Scientist: The target is the energy transducer TonB from Desulfonema ishimotonii, possibly just one domain of it: MVEAPPSPLESIPSEFGVGDVDQVPEIVKKVEPMYPYRARRRNIHGEVVVRFLVSAAGHVERPSIVEARPGGVFEKSVLQAVRRWRFKPGYFKGKPVPTWVVLPIRFNLNG

The starting binder is a nanobody: QVQLVESGGGLVQPGRSLRLSCAASGYLLGLYDNAWYRQAPGKQRELVASISWNGGTKYADSVKGRFTISRDNGKNTVYLQMNSLKPEDTAVYYCNVVGFDYWGQGTQVTVSS

Structure prediction before any mutation:
Amino acid sequence: MVEAPPSPLESIPSEFGVGDVDQVPEIVKKVEPMYPYRARRRNIHGEVVVRFLVSAAGHVERPSIVEARPGGVFEKSVLQAVRRWRFKPGYFKGKPVPTWVVLPIRFNLNG
Amino acid sequence: QVQLVESGGGLVQPGRSLRLSCAASGYLLGLYDNAWYRQAPGKQRELVASISWNGGTKYADSVKGRFTISRDNGKNTVYLQMNSLKPEDTAVYYCNVVGFDYWGQGTQVTVSS
């Protein structure tokens, strides 16, 4: 009978999904994406799905666009905003861990 | 991918309390406005309570003073504390991320003697 030493980091990825952590990242500083001027003038609404890593220090890293509807309108505004967000990091077993986040962001002039 | 799961409903007598929970996967609820809606048989779905991403709350007139919406951002869960329940509160209760068409199956609340 062999007891393996407890070493959860050896069997756990260096980066986590929100479903894998004990506490999800929590927003501390939120910057609203700017509504693009041309889209506002033309009353264009939309939705962008963005993905980024919340680091163990609570910073946004490696943001990328997963989906945008319509394409070519809101993506830059989303990327510029999320880079300025700050989080309390995700936690696994009491330790801060890098956590991937996927979020839809809606652009709607009526709300 | 994105799921909202309501729980905590049940059959209770008038004047009693229930606490509803809404757990999310795939979304960080604290980045959004969150809301509880309810739908009684034969009625349109109506807003019950909402909580903004930064904590501001709003309530339908019919539940003010009796219901409290709250959110635990770290547990990615929104709650509805329902006190002094009345038969008129009988409905299926749904949580929703405001502005998105994401709905769960809801949780039934029945208030009767």

Numbering each chain sequentially, how does the binder sit?

Colleague: Every structure and binding outcome here is computed from predicted interfaces, not measured. CDR1 supplies much of the contact. Its Leu28 rests on target Val24, Pro25 and Val101, and its Leu31 on target Ile27, Lys30, Trp85, Phe87 and Leu103. Binder Tyr27, Tyr32 and Phe100 gather around target Pro104, with Tyr32 hydrogen bonding to its backbone. CDR2's Trp53 meets target Lys30, while the backbone of framework Gly74 bonds to target Val24 and Glu26.

Scientist: What does Leu31→Ile do in CDR1?

Colleague: Predicted affinity increases, making this the working design. Isoleucine keeps the greasy contacts with target Ile27, Trp85 and Leu103 and the backbone bond to Lys30, but stops packing against Lys30 and Phe87. Binder Tyr102 gains a hydrogen bond to target Glu47. These mixed changes don't clearly explain the improvement.

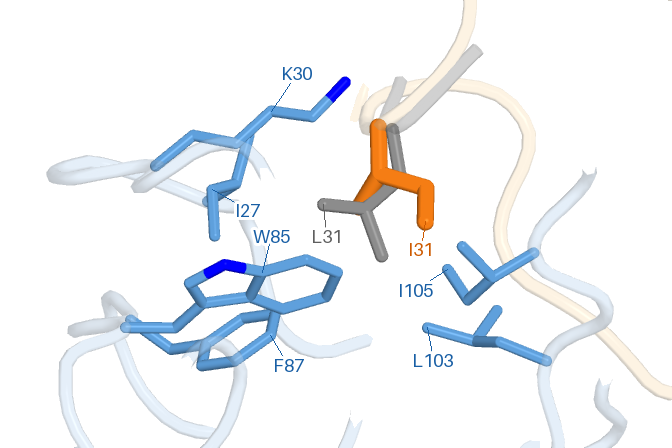
Leu31→Ile near target Ile27, Trp85 and Leu103, with the old side chain gray, the new one orange and target residues blue. Each close-up shows one of several predicted models, with close polar atoms joined by dashes; the description keeps to bonds found in a majority of the models.

Scientist: And Gly26→Asn, in the same loop?

Colleague: It is predicted to be tolerated, ranking about level, so the working design stays. Glycine only grazes target Val18 and Val102, and asparagine grazes just Val102. Binder Tyr102 loses its bond to target Glu47, which suggests that bond matters little.

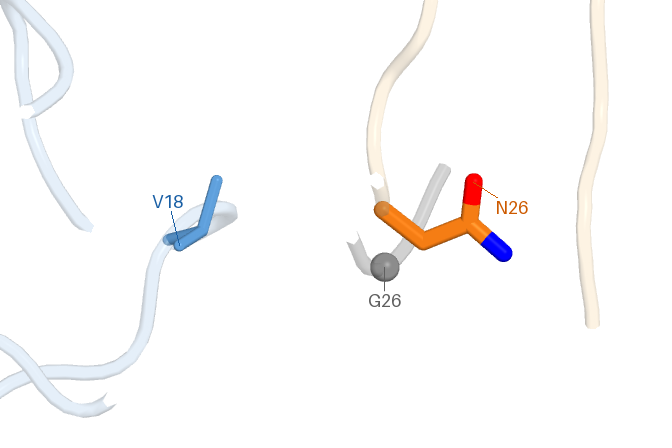
Gly26→Asn beside target Val18.

Scientist: What about Tyr27→His together with Tyr32→Phe?

Colleague: That design ranks far worse. In the working design both tyrosines lie against target Leu103 and Pro104. Histidine keeps only Leu103. Phenylalanine keeps both but lacks the hydroxyl that bonds to Pro104's backbone. Either swap could be responsible.

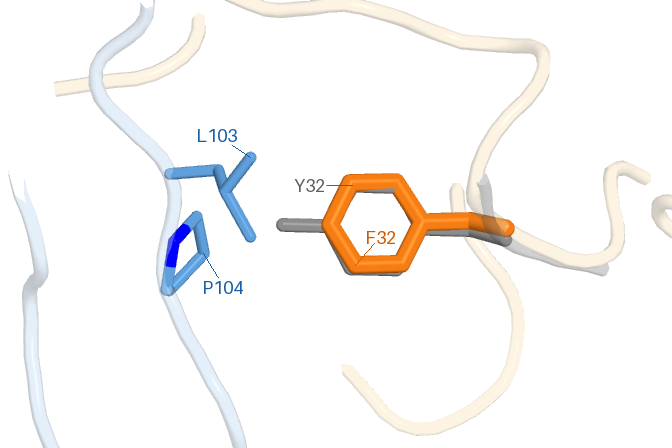
Tyr32→Phe with target Leu103 and Pro104.

Scientist: Suppose the only swap is Tyr32→Asp?

Colleague: Predicted affinity is lower. Aspartate forms a salt bridge with target Lys30, but gives up the packing on Leu103 and Pro104 and the backbone hydrogen bond. The charge pair apparently can't repay those losses.

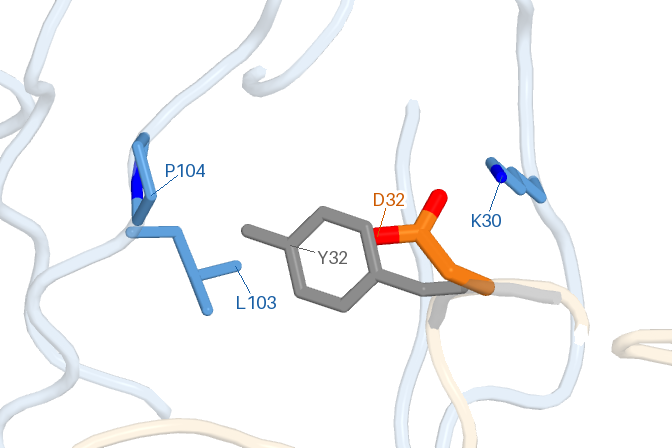
Tyr32→Asp among target Lys30, Leu103 and Pro104.

Scientist: How does Gly26→Ser fare?

Colleague: Predicted affinity is essentially unchanged, and glycine stays. Serine brushes target Val18 and Val102 just as glycine does, so a small polar group seems to fit without contributing. Again the bond from binder Tyr102 to target Glu47 disappears at no evident cost.

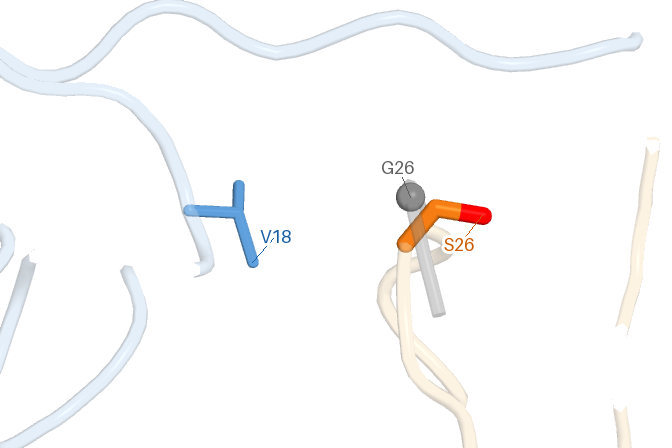
Gly26→Ser next to target Val18.

Scientist: And CDR1's other glycine, with Gly30→Glu?

Colleague: The swap is predicted to be severely damaging. Glycine makes only glancing contact with target Ile27, and with glutamate no reliable pose emerges, leaving no contacts to interpret. The loop may need glycine's flexibility or tiny size here.

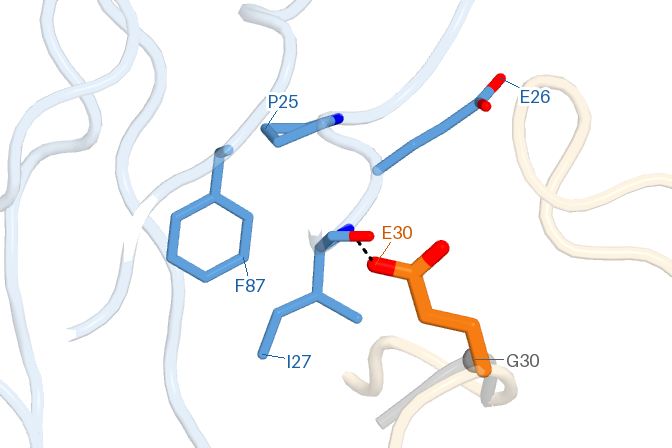
Gly30→Glu with target Pro25, Glu26, Ile27 and Phe87.

Scientist: What happens with Tyr27→Leu plus Phe100→Tyr in CDR3?

Colleague: Predicted affinity is higher, and both swaps enter the working design. Leu27 only skims the target's Leu103 and Pro104, where tyrosine packed. Tyr100 retains phenylalanine's packing on target Pro104 and Arg106 and adds hydrogen bonds to their backbones. Binder Ile31 also reaches target Phe87. The new bonds are an appealing explanation, but this design can't separate the swaps.

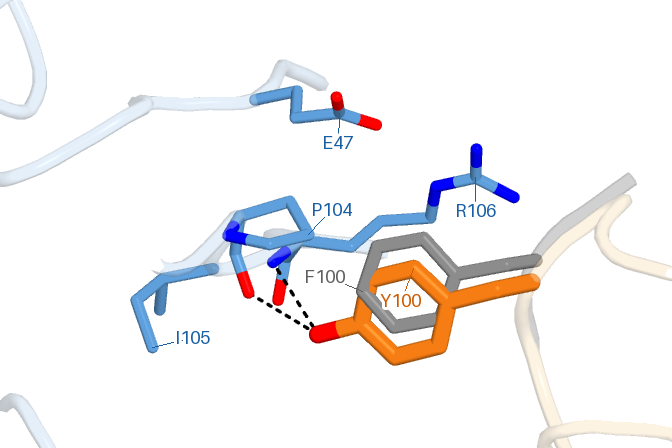
Phe100→Tyr alongside target Pro104 and Arg106.

Scientist: From there, what about Tyr32→Phe with Tyr100→Asn?

Colleague: Predicted affinity decreases sharply. Phe32 holds only target Leu103, and Asn100 scarcely reaches target Arg106. Both positions lose their packing and hydrogen bonding with target Pro104, so the damage may well be shared.

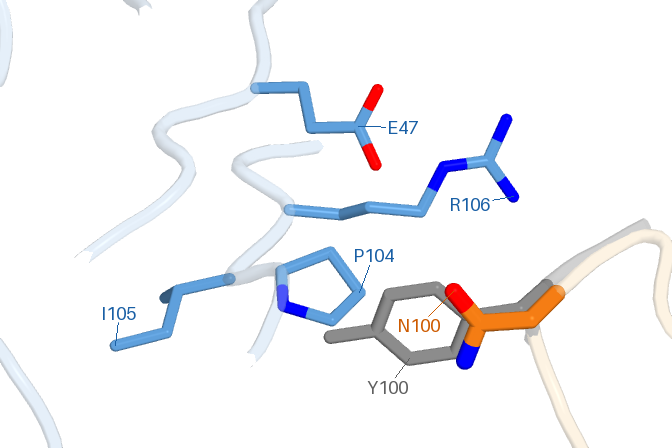
Tyr100→Asn near target Pro104 and Arg106.

Scientist: How about Tyr102→Trp, also in CDR3?

Colleague: It ranks worse. Tryptophan lies against target Pro104 as tyrosine does, but binder Tyr32 stops packing there. The larger ring may disturb how its neighbors share that proline.

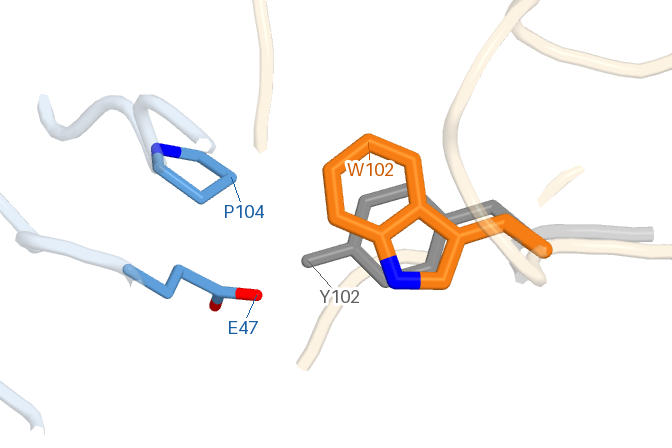
Tyr102→Trp with target Glu47 and Pro104.

Scientist: And Gly26→Tyr combined with Tyr32→Leu?

Colleague: The pair is predicted to be very damaging. Despite its size, Tyr26 merely grazes target Val18 and Val102. Leu32 keeps target Leu103 but neither packs against Pro104 nor bonds to it, and binder Leu28 loses target Leu103. Losing Tyr32 plausibly hurts, though Tyr26 may too.

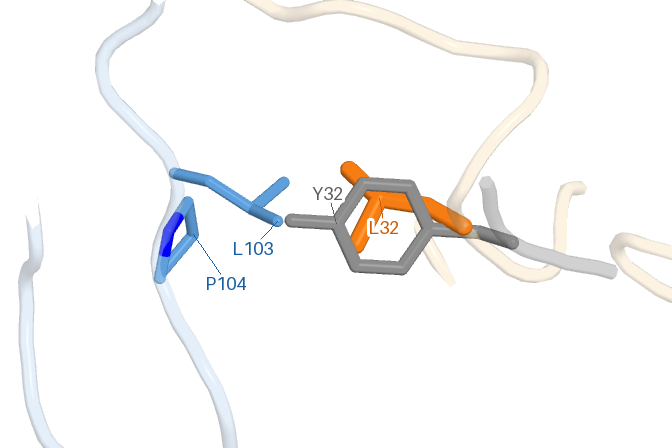
Tyr32→Leu beside target Leu103 and Pro104.

Scientist: What does Tyr100→Gln give?

Colleague: A lower predicted affinity. Glutamine still packs and hydrogen bonds with target Arg106, but lets go of Pro104. Binder Tyr32 also loses its packing on target Leu103 and Pro104. I infer that the ring at position 100 supports the surrounding cluster in a way a flexible amide cannot.

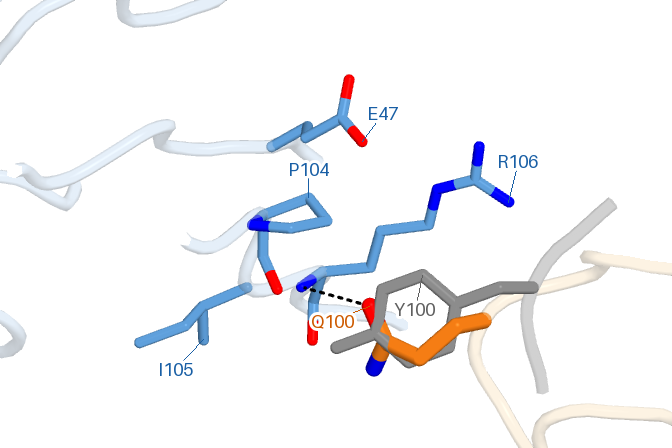
Tyr100→Gln with target Pro104, Ile105 and Arg106.

Scientist: What about Gly26→Ile?

Colleague: That ranks much worse. Where glycine hardly meets the target, isoleucine packs on its Pro104. Meanwhile binder Leu27 takes over target Val24, Pro25 and Val101 from Leu28. It looks as though the loop slips by a residue, so a bulky hydrophobic group may disrupt an arrangement that serine and asparagine leave intact.

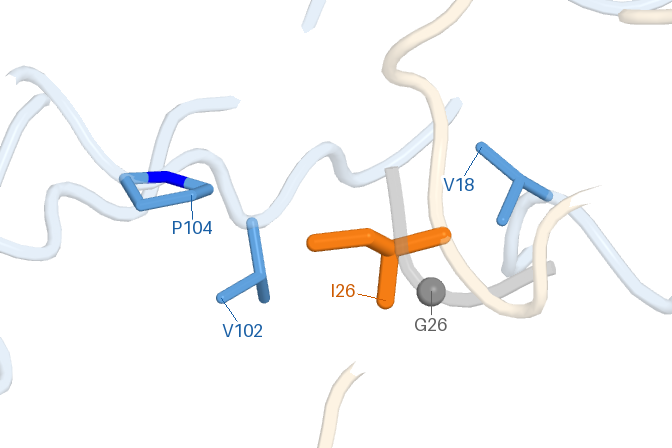
Gly26→Ile near target Val18, Val102 and Pro104.

Scientist: Next, Gly30→Asp with Tyr102→Arg?

Colleague: Predicted affinity is far lower. The pose shifts, and neither new residue keeps a stable contact, whereas glycine brushed target Ile27 and tyrosine lay on target Pro104. Binder Tyr100 loses its bond to Pro104 as well. Trouble with another acid at position 30 echoes the glutamate result, but arginine could contribute.

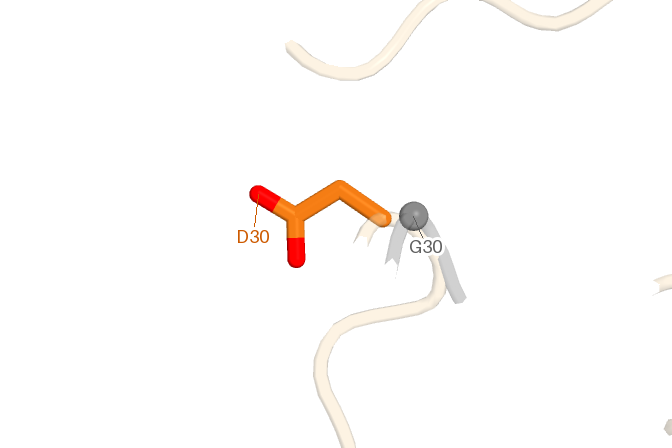
Gly30→Asp, with the old binder laid onto the new pose and no target residue close enough to draw.

Scientist: How does Tyr32→Trp compare?

Colleague: Predicted affinity decreases steeply. Tryptophan contacts target Lys30, Leu103 and Ile105, but abandons Pro104 and its backbone bond. Binder Leu28 and Ile31 both lose target Leu103. Aromatic character alone seems insufficient, since tyrosine's shape and hydroxyl together appear to suit this spot.

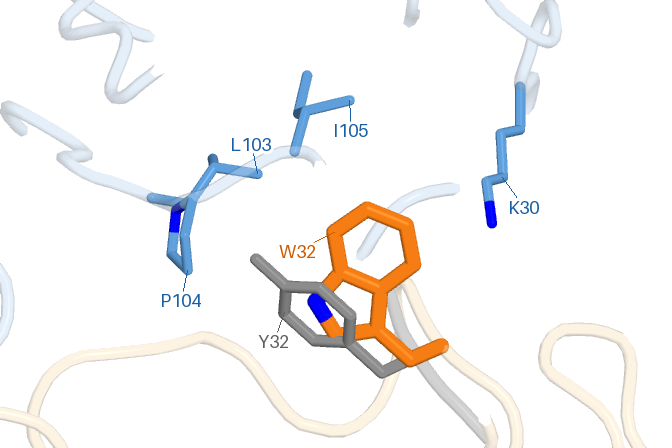
Tyr32→Trp among target Lys30, Leu103, Pro104 and Ile105.

Scientist: And Tyr100→Ser?

Colleague: It is predicted to be highly damaging. Serine has a hydroxyl but is probably too short to place it where tyrosine does. The bonds and packing with target Pro104 and Arg106 give way to a faint touch on Arg106. As with glutamine, binder Tyr32 loses its packing too.

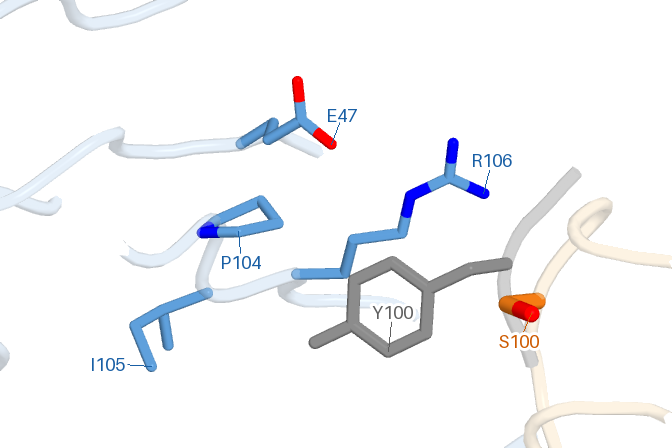
Tyr100→Ser with target Pro104 and Arg106.

Scientist: What about Leu28→Tyr alongside Tyr100→Phe?

Colleague: The design ranks far worse, and no trustworthy pose is found. Leu28 normally nestles against target Val24, Pro25, Val101 and Leu103, where tyrosine might be too large. Phe100 drops the bonding hydroxyl, but earlier designs dock with it. That casts suspicion on Tyr28 without isolating it.

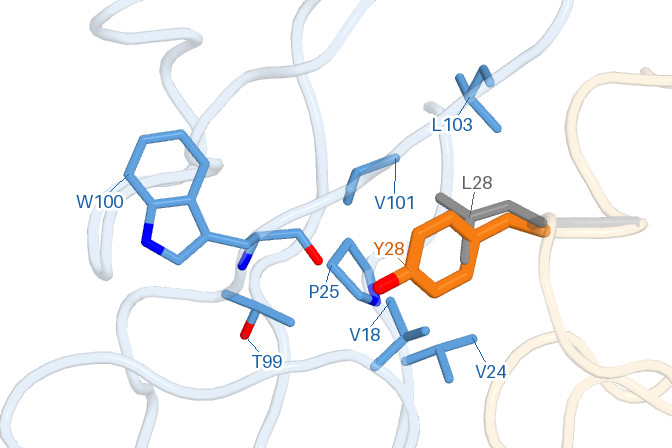
Leu28→Tyr, laid onto the earlier design's pose, near target Val24, Pro25, Val101 and Leu103.

Scientist: What does Ile31→Phe do?

Colleague: It is predicted to be advantageous and joins the working design. Phenylalanine keeps target Ile27, Trp85 and Leu103 and the backbone bond to Lys30. It gives up Phe87 but adds packing on Lys30 and Ile105, while binder Leu27 settles onto target Pro104. The broad ring probably fills this largely hydrophobic patch more completely.

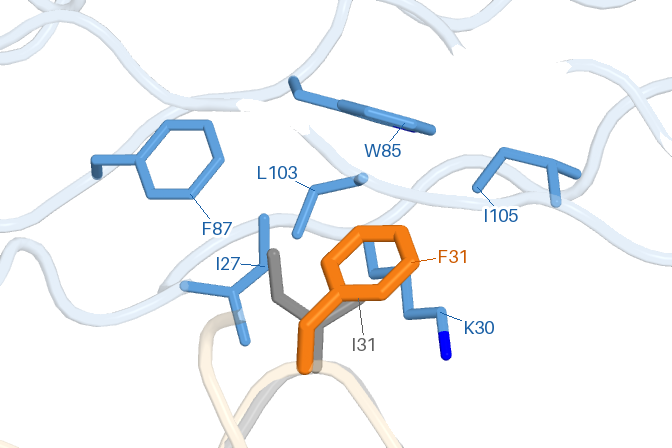
Ile31→Phe amid target Ile27, Lys30, Trp85, Leu103 and Ile105.

Scientist: And Tyr100→Arg?

Colleague: Predicted affinity is much lower. Tyrosine's packing and hydrogen bonds vanish, leaving arginine only fleeting contact with target Pro104, Ile105 and Arg106. Binder Leu27 loses Pro104 too. The missing ring probably matters, as with the other polar replacements, and repulsion from target Arg106 may add to the cost.

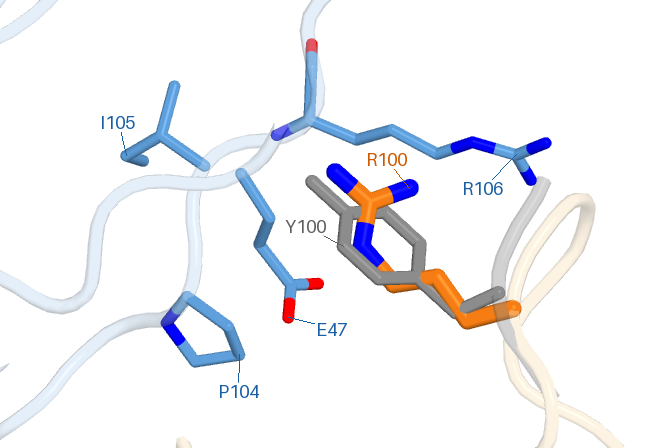
Tyr100→Arg beside target Pro104, Ile105 and Arg106.

Scientist: Which design comes out best overall?

Colleague: The one carrying Tyr27→Leu, Leu31→Phe and Phe100→Tyr. It ranks far better than the start, with a confidently predicted interface: QVQLVESGGGLVQPGRSLRLSCAASGLLLGFYDNAWYRQAPGKQRELVASISWNGGTKYADSVKGRFTISRDNGKNTVYLQMNSLKPEDTAVYYCNVVGYDYWGQGTQVTVSS

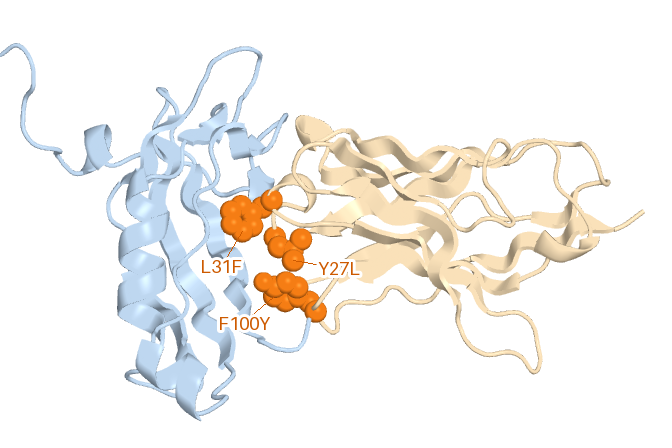
The final complex, with the target pale blue, the binder pale orange and side chains that differ from the start as orange spheres.

Scientist: So what does this target want from a binder?

Colleague: The predictions favor hydrophobic CDR1 side chains on the target's greasy surface: leucine at 28 against Val24, Pro25, Phe87 and Val101, and phenylalanine at 31 against Ile27, Trp85, Leu103 and Ile105. They also favor tyrosines at binder positions 32 and 100, whose rings pack around target Pro104 while their hydroxyls bond to the target's backbone. Binder Leu27 and Tyr102 complete that cluster. Binder Trp53 and the backbone bonds from Gly74 and Gly99 persist, though no swap tests them.

The predictions argue for keeping glycine at binder position 30, and glycine, serine or asparagine at 26. They argue against acids at 30, bulky hydrophobic groups at 26, larger rings at 32 or 102 and probably at 28, and trading Tyr32 or Tyr100 for a charged or smaller polar residue.